Substitutions in a minibinder against a Zn-ribbon OB-fold protein

The starting design is a 68-residue minibinder with three helices and a short strand, set against a Zn-ribbon domain-containing OB-fold protein from Bacillota. All structures and effects described here are computed from predictions of the binding interface, not measured.

Target sequence: MEKLDFFAPRISADTKTFWEGCKEHKLEIQRCKKCGKLRWPAAFLCPDCLSSETEMQEMSGEGTLYSYVTFQKAFHPSVQDKVPYTVGVVEMEGGVRIISNIVDCEPEQLACNKKVKMKWMDCEEYTKPVFELVEEA

Starting binder: ASIVEVVERVFRALAKRGDATYARRGDDPPDRPDREDLRRLAKYVRRIRRWLGDDPLVEAIEEFLDEA

Predicted structure:
């Protein structure tokens, strides 16, 4: 029986560059060439100045946890082994916020403003970034 | 309001229903998405799914929209 990957992104022409970068373990976010705004998710026009002139900026993969939600109950049997499941808003350099999975943590370890770092999930059909808490020395 | 901010309102609404645990930096957002927030979510849910797949967040957003 083939196992469905419920977390697989749907890669489209407007996101292809991002996902190709992920295959090379580069996290690249859109930056408006006119006003410099970093944005996520990808969009044709800059939300601040409406320019279509866009470049990609490689991000460090470091950030802080801005907000998060932890699901205690699986909505589908295929994710039963994933609960507790945490989705977080991660704020990265330039103030850009992205929504991603926060992995390898107990719910009790989570708190806003904690440092997180990117971790690559290399899957058969795609590679995607997820985030984990940074261990304190 | 950005799509991230609208999604955070869904996070809070889910926590108030007991479906999830939520936390946010700074002041709490409004308790629930308003009508305009729901229209924005309906427009953006397909974009979110393209990035996250069938993530529990996406399923929760769609369930929330069906009840509205």
């Amino acid at each position: 029986m083939e196992k469905l990957d419920f977390f697989a992104p749907r890669i489209s022409a407007d996101t292809k560059t991002f996902w190709e970068g992920c295959k090379e373990h580069k996290l690249e976010i859109q930056r408006c060439k006119k006003c410099g705004k970093l944005r996520w998710p990808a969009a044709f026009l800059c939300p601040d100045c409406l320019s279509s002139e866009t470049e990609m900026q490689e991000m460090s993969g470091e950030g802080t946890l801005y907000s998060y939600v932890t699901f205690q109950k699986a909505f589908h049997p295929s994710v039963q082994d994933k609960v507790p499941y945490t989705v977080g808003v991660v704020e990265m350099e330039g103030g850009v916020r992205i929504i991603s999975n926060i992995v390898d943590c107990e719910p009790e370890q989570l708190a806003c403003n904690k440092k997180v770092k990117m971790k690559w999930m290399d899957c058969e059909e795609y590679t995607k970034p997820v985030f984990e808490l940074v261990e304190e020395a | 309001a950005s799509i991230v901010e609208v999604v955070e309102r869904v996070f809070r609404a889910l926590a108030k229903r007991g479906d999830a645990t939520y936390a946010r930096r700074g002041d709490d957002p409004p308790d629930r998405p308003d009508r305009e927030d729901l229209r924005r979510l309906a427009k953006y849910v397909r974009r979110i799914r393209r990035w996250l797949g069938d993530d529990p967040l996406v399923e929760a957003i769609e369930e929330f929209l069906d009840e509205a």

The binder's first helix lies across target strand residues, including V69, V89 and I99. Its strand and the following loop pair backbone to backbone with target Y66, Y68 and T70. Helix 2 sits between target R10 to W19 and W40 to A42, while the next loop and helix 3 meet target F6, F7, F71, Y85 and V87.

Trial 1 is R25→N. This loop arginine hydrogen bonds to target T64 and N113 and forms a salt bridge with E91. Predicted affinity holds level, and the starting design remains the running best. Asparagine gives up target T64 and E91 but keeps the bonds to N113 and the Y66 backbone and adds contact with C112, which may compensate.

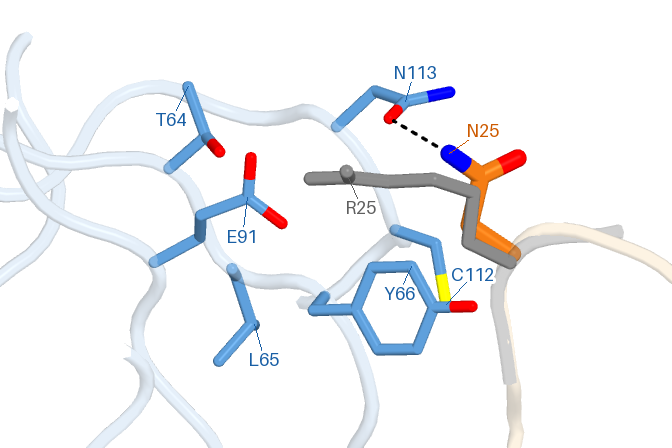
R25→N, with the old side chain in gray, the new in orange, and target residues including T64, Y66, E91 and N113 in blue. Here and below, any dashes link polar atoms that lie close in one sampled model; a bond that most other predictions lack is treated as absent in the text.

Trial 2 combines I3→Q + A20→L + R50→L. I3 touches target P41, A20 touches target F71, and R50 bonds to the target's R10 backbone and D14 side chain. The result is a large predicted loss. The complex cannot be modelled reliably, so there are no new contacts to show which substitution is responsible.

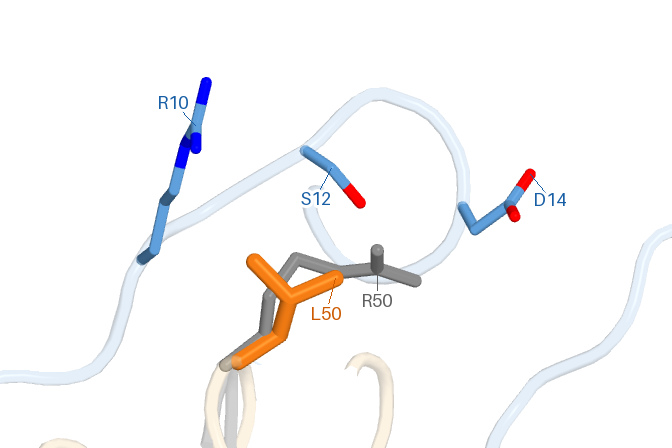
R50→L with target R10, S12 and D14.

Trial 3, E59→W, changes a helix 3 residue with no consistent target contact. Predicted affinity is essentially unchanged, and E59 stays. Tryptophan reaches target F75 and H76, but covering this patch apparently adds little.

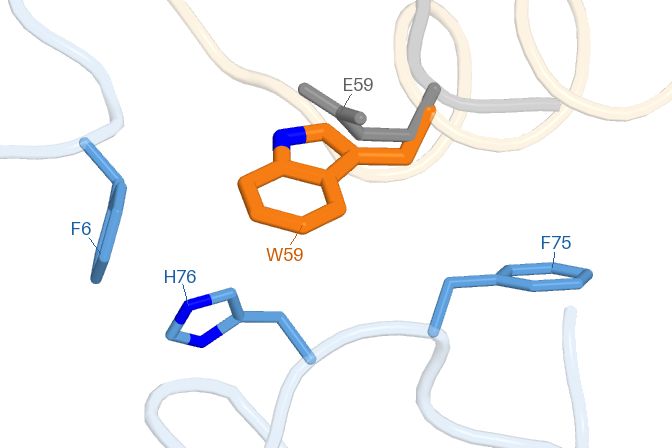
E59→W with target F6, F75 and H76.

Trial 4 is F11→M + Y22→F. In helix 1, F11 rests on target V69; in the strand, Y22 only grazes target S67, Y68 and V69. Predicted affinity rises, and the pair enters the running best. Both new residues have the same neighbours as before. Elsewhere, binder W51 trades contact with target W19 for a hydrogen bond to the I99 backbone, and binder L52 reaches target I99. A flexible methionine or the removal of a hydroxyl may let the binder settle differently, but neither is tested alone.

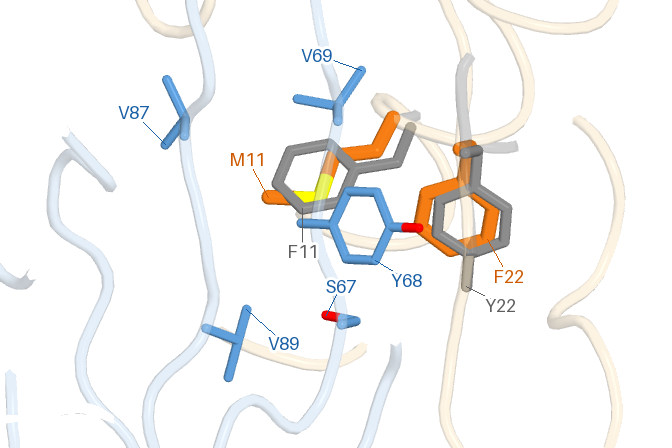
F11→M + Y22→F with target S67, Y68, V69, V87 and V89.

Trial 5 makes R25→K + L57→A. R25 has its polar links to target T64, E91 and N113, and L57 in helix 3 lies against target V87. Predicted affinity falls. Lysine keeps the salt bridge but loses target T64, while alanine touches target F71 and V87. Since position 25 has already tolerated asparagine, the reduced hydrophobic bulk at 57 is the likelier cause.

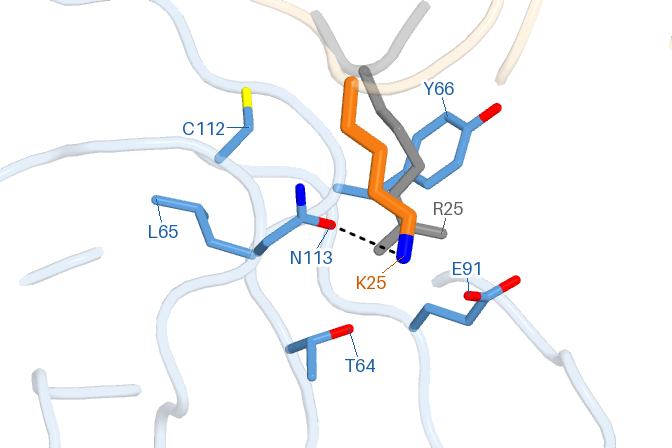
R25→K with target T64, Y66, E91, C112 and N113.

Trial 6 is W51→Y in helix 2, where tryptophan contacts target F18 and W40 and bonds to the I99 backbone. This gives a predicted gain and is carried forward. Tyrosine keeps both aromatic neighbours, adds target T15 and P41, and hydrogen bonds to the target's A42 backbone instead. The smaller ring probably fits this site more closely, with a partner available for its hydroxyl.

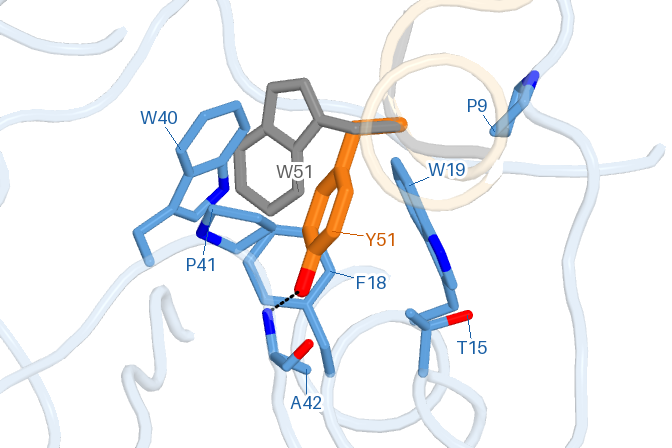
W51→Y with target T15, F18, W40, P41 and A42.

Trial 7, A23→R, alters a strand residue that touches target Y68 and pairs with its backbone. There is no appreciable predicted change, so the running best keeps alanine. Arginine makes the same contacts, as expected for a pairing that relies mainly on backbone atoms.

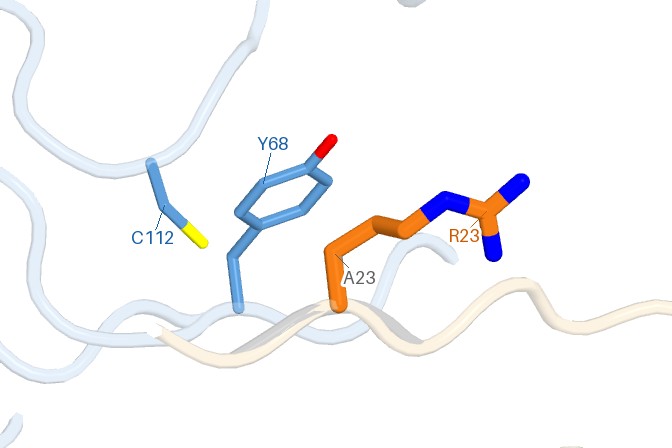
A23→R with target Y68 and C112.

Trial 8 is R49→A + G53→A + L57→G. R49 lies against the like-charged target R10, the loop residue G53 skims target F6, A8 and P9, and L57 meets target V87. Predicted affinity falls sharply. A53 gains target P9, Y126 and K128, but A49 loses its contact, G57 hardly reaches the target, and binder R50 loses its backbone bond to target R10. Glycine at 57 removes packing and may loosen helix 3, although the other substitutions could share the cost.

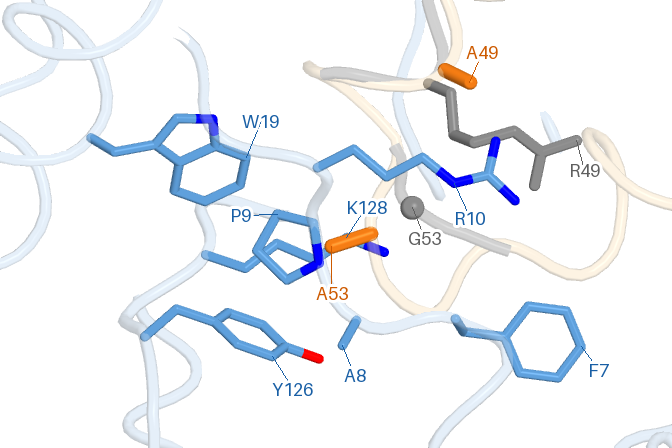
G53→A + R49→A, with the old binder overlaid on the new pose, near target P9, R10, Y126 and K128.

Trial 9 combines M11→I + L14→F + A23→I, at residues touching target V69, F71 and Y68 respectively. A large predicted loss follows. All three contacts persist and F14 adds target F75, so the contacts do not explain it. One possibility is that branched isoleucine and bulkier phenylalanine fit poorly along helix 1.

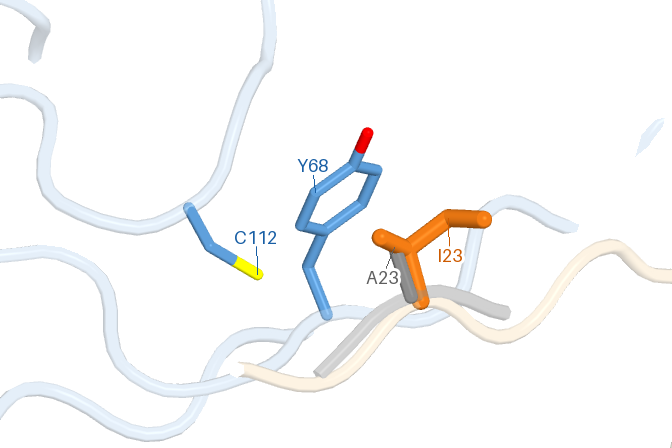
A23→I with target Y68 and C112.

Trial 10 is E63→M, at a helix 3 position with no regular partner on the target. Predicted affinity stays about level, and the substitution is not kept. Methionine finds no partner either, which probably accounts for the indifference.

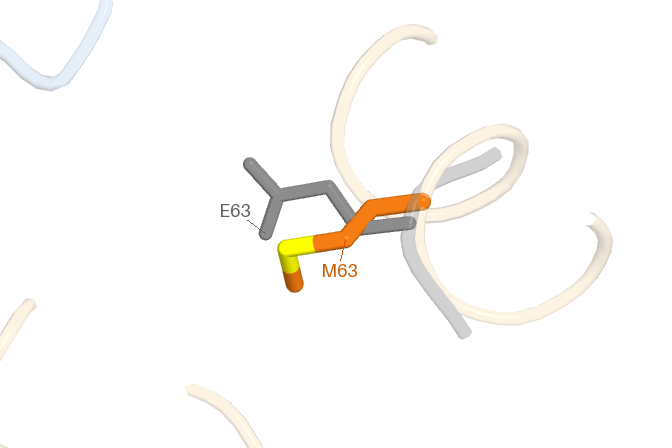
E63→M, with no target residue near enough to draw.

Trial 11 makes L57→R, replacing the leucine against target V87. Predicted affinity falls steeply. Arginine still reaches that valine, but it likely brings a charge into a nonpolar site, where shedding water is costly. Together with the alanine and glycine variants, this suggests that position 57 needs hydrophobic bulk.

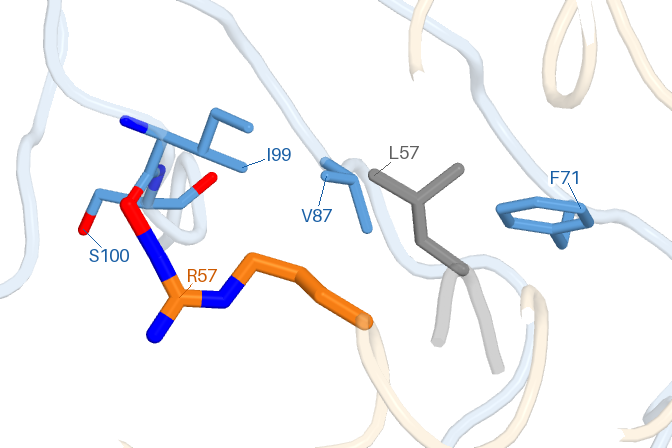
L57→R with target F71, V87, I99 and S100.

Trial 12 is E8→Q in helix 1. The glutamate touches target Y66 and S67 and hydrogen bonds to the serine. The outcome is a predicted loss. Glutamine keeps that bond but loses the packing against S67, and binder R24 loses its hydrogen bond to target Y66. The two side chains are similar in size, so the negative charge may help organize this polar cluster.

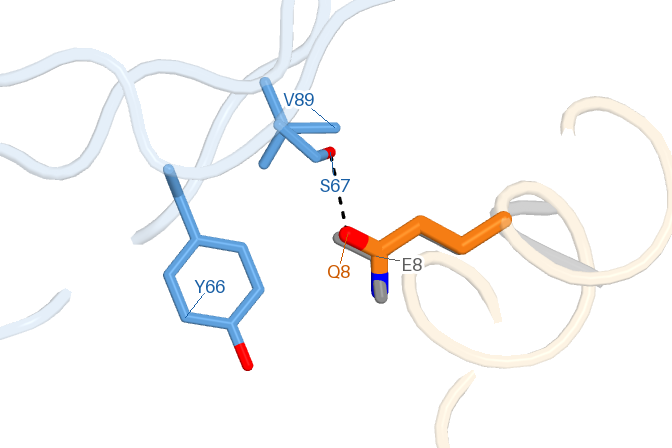
E8→Q with target Y66, S67 and V89.

Trial 13 pairs F22→I + R49→D. F22 lightly brushes target S67 to V69, and R49 sits against target R10. The predicted loss is large. Aspartate turns a like-charge contact into a salt bridge, yet neighbouring binder R50 loses its packing with target R10 and its bond to S12. I22 remains marginal to the interface. The new bridge may displace helix 2, or the ring at 22 may support the binder's own fold.

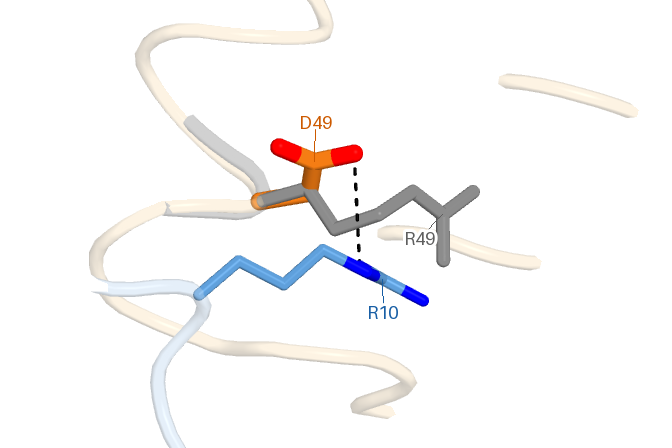
R49→D with target R10.

Trial 14 is R50→K + D55→E. R50 bonds to target S12, D14 and the R10 backbone; the loop residue D55 touches target F7 and hydrogen bonds to Y85 and N101. Predicted affinity falls. Lysine keeps the salt bridge to target D14 but loses the R10 and S12 bonds, and glutamate loses target N101. Both charges are conserved, so hydrogen-bond geometry is the likely issue.

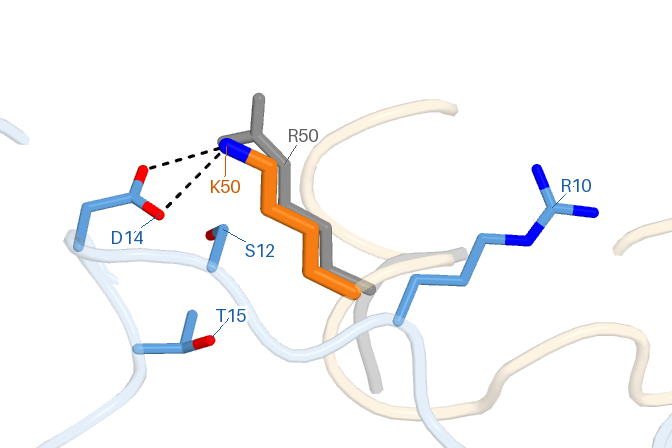
R50→K with target R10, S12, D14 and T15.

Trial 15 combines V7→I + A23→R + R50→E. V7 in helix 1 touches target I99, A23 pairs with target Y68, and R50 engages target R10, S12 and D14. Predicted affinity rises sharply, and all three join the running best. I7 and R23 keep their predecessors' partners. E50 gives up the salt bridge, retains the bonds to target R10 and S12, and adds one to T15. That network and fuller packing at position 7 are both plausible contributors, though neither is isolated; A23→R made little difference alone.

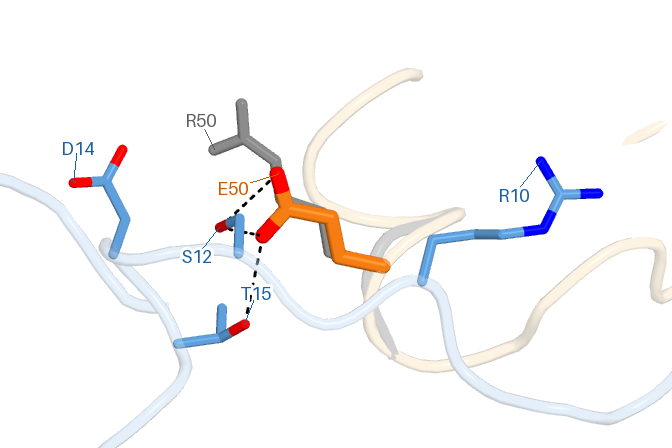
R50→E with target R10, S12, D14 and T15.

Trial 16 is I3→F + D19→I + V45→K. I3 rests on target P41, the loop residue D19 grazes target F71 and Q72, and V45 in helix 2 has no consistent target contact. A large predicted loss results. F3 adds target W40, I19 reaches target F75, and K45 finds no partner. Meanwhile, binder Y44 loses target P41 and binder I48 loses target W40, suggesting that the new ring crowds helix 2.

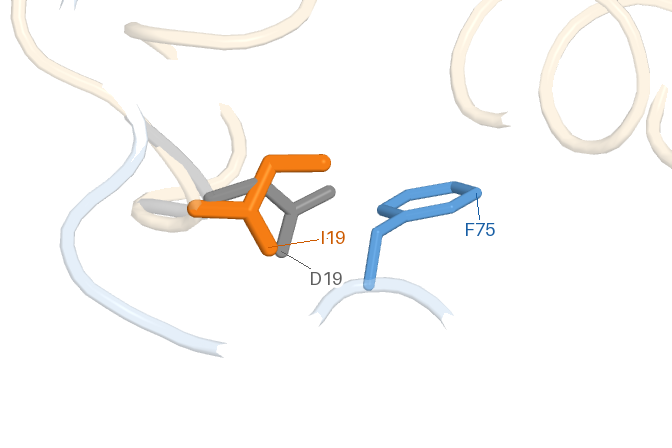
D19→I with target F75.

Trial 17 makes I3→F + E59→I, changing the contact with target P41 and a glutamate with no steady partner. Predicted affinity falls. F3 again reaches target W40, I59 touches target F75, and binder Y44 and I48 both lose target P41. The repeated pattern points to phenylalanine competing with helix 2 for this loop, though it is never tested alone.

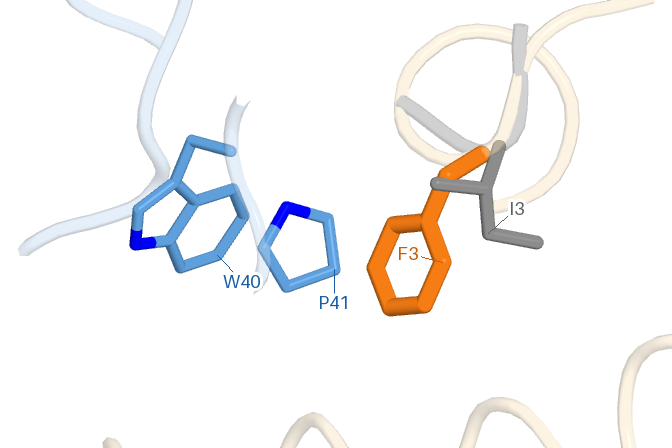
I3→F with target W40 and P41.

Trial 18 is D55→W. In the running best, this aspartate touches and hydrogen bonds to target Y85. Predicted affinity falls a long way. Tryptophan spreads over target F7, Y85, V87, S100 and N101, but the Y85 hydrogen bond disappears, as does the bond from binder E50 to target T15. As the glutamate variant also suggests, a short, well-placed acceptor seems to suit this site.

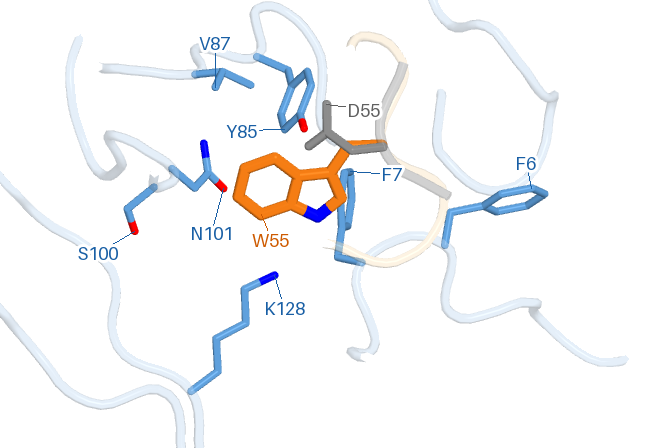
D55→W with target F7, Y85, V87, S100 and N101.

Trial 19 combines F22→L + R47→F + E50→L. F22 now touches target S67, R47 in helix 2 bonds to target D14 and the A42 backbone, and E50 bonds to target R10, S12 and T15. The predicted loss is large. L22 scarcely reaches the target, F47 has no stable contact, and L50 loses those three bonds while touching target T15 and gaining a backbone bond to W19. Stripping polar partners from helix 2 is the likely main cost.

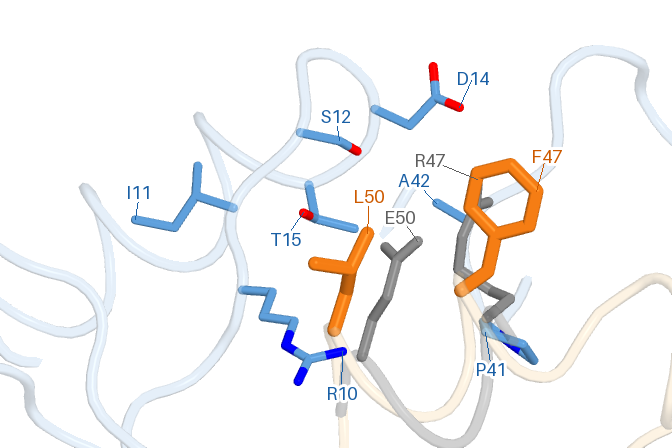
E50→L + R47→F with target R10, S12, D14, T15, P41 and A42.

The overall best is the design from trial 15, a large predicted gain over the start with a confidently modelled interface. It carries V7→I + F11→M + Y22→F + A23→R + R50→E + W51→Y.

Final binder: ASIVEVIERVMRALAKRGDATFRRRGDDPPDRPDREDLRRLAKYVRRIREYLGDDPLVEAIEEFLDEA

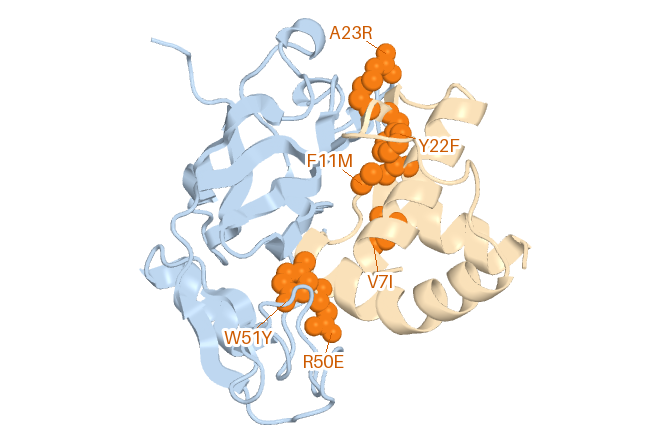
The final complex, with the target in pale blue, the binder in pale orange, and side chains that differ from the start as orange spheres.

The predictions favor a binder that pairs its backbone with target Y66 to T70 and lays moderately sized hydrophobic side chains alongside: I3 on target P41, I7 on target I99, M11 on target V69 and L14 on target F71. They prefer glutamate to glutamine at binder position 8. F22 belongs to the favored combination, though its contribution, like those of I7 and M11, is not isolated.

On helix 2, the clearest preference is for tyrosine over tryptophan at 51, between target F18, W40 and P41. The favored arrangement also has R47 paired with target D14, and E50 bonded to target S12, T15 and the R10 backbone. Beyond that helix, the predictions favor a short acceptor, aspartate, at 55 and a nonpolar leucine at 57.

They argue against arginine at 57 and tryptophan at 55. With less certainty, because the substitutions come in groups, they also disfavor very small residues at 57, a ring at 3, and hydrophobic residues at 47 or 50. Reaching for target F75 from binder positions 14, 19 or 59 brings no predicted gain in the combinations tried, and extra contacts are best avoided where they displace existing packing or hydrogen bonds.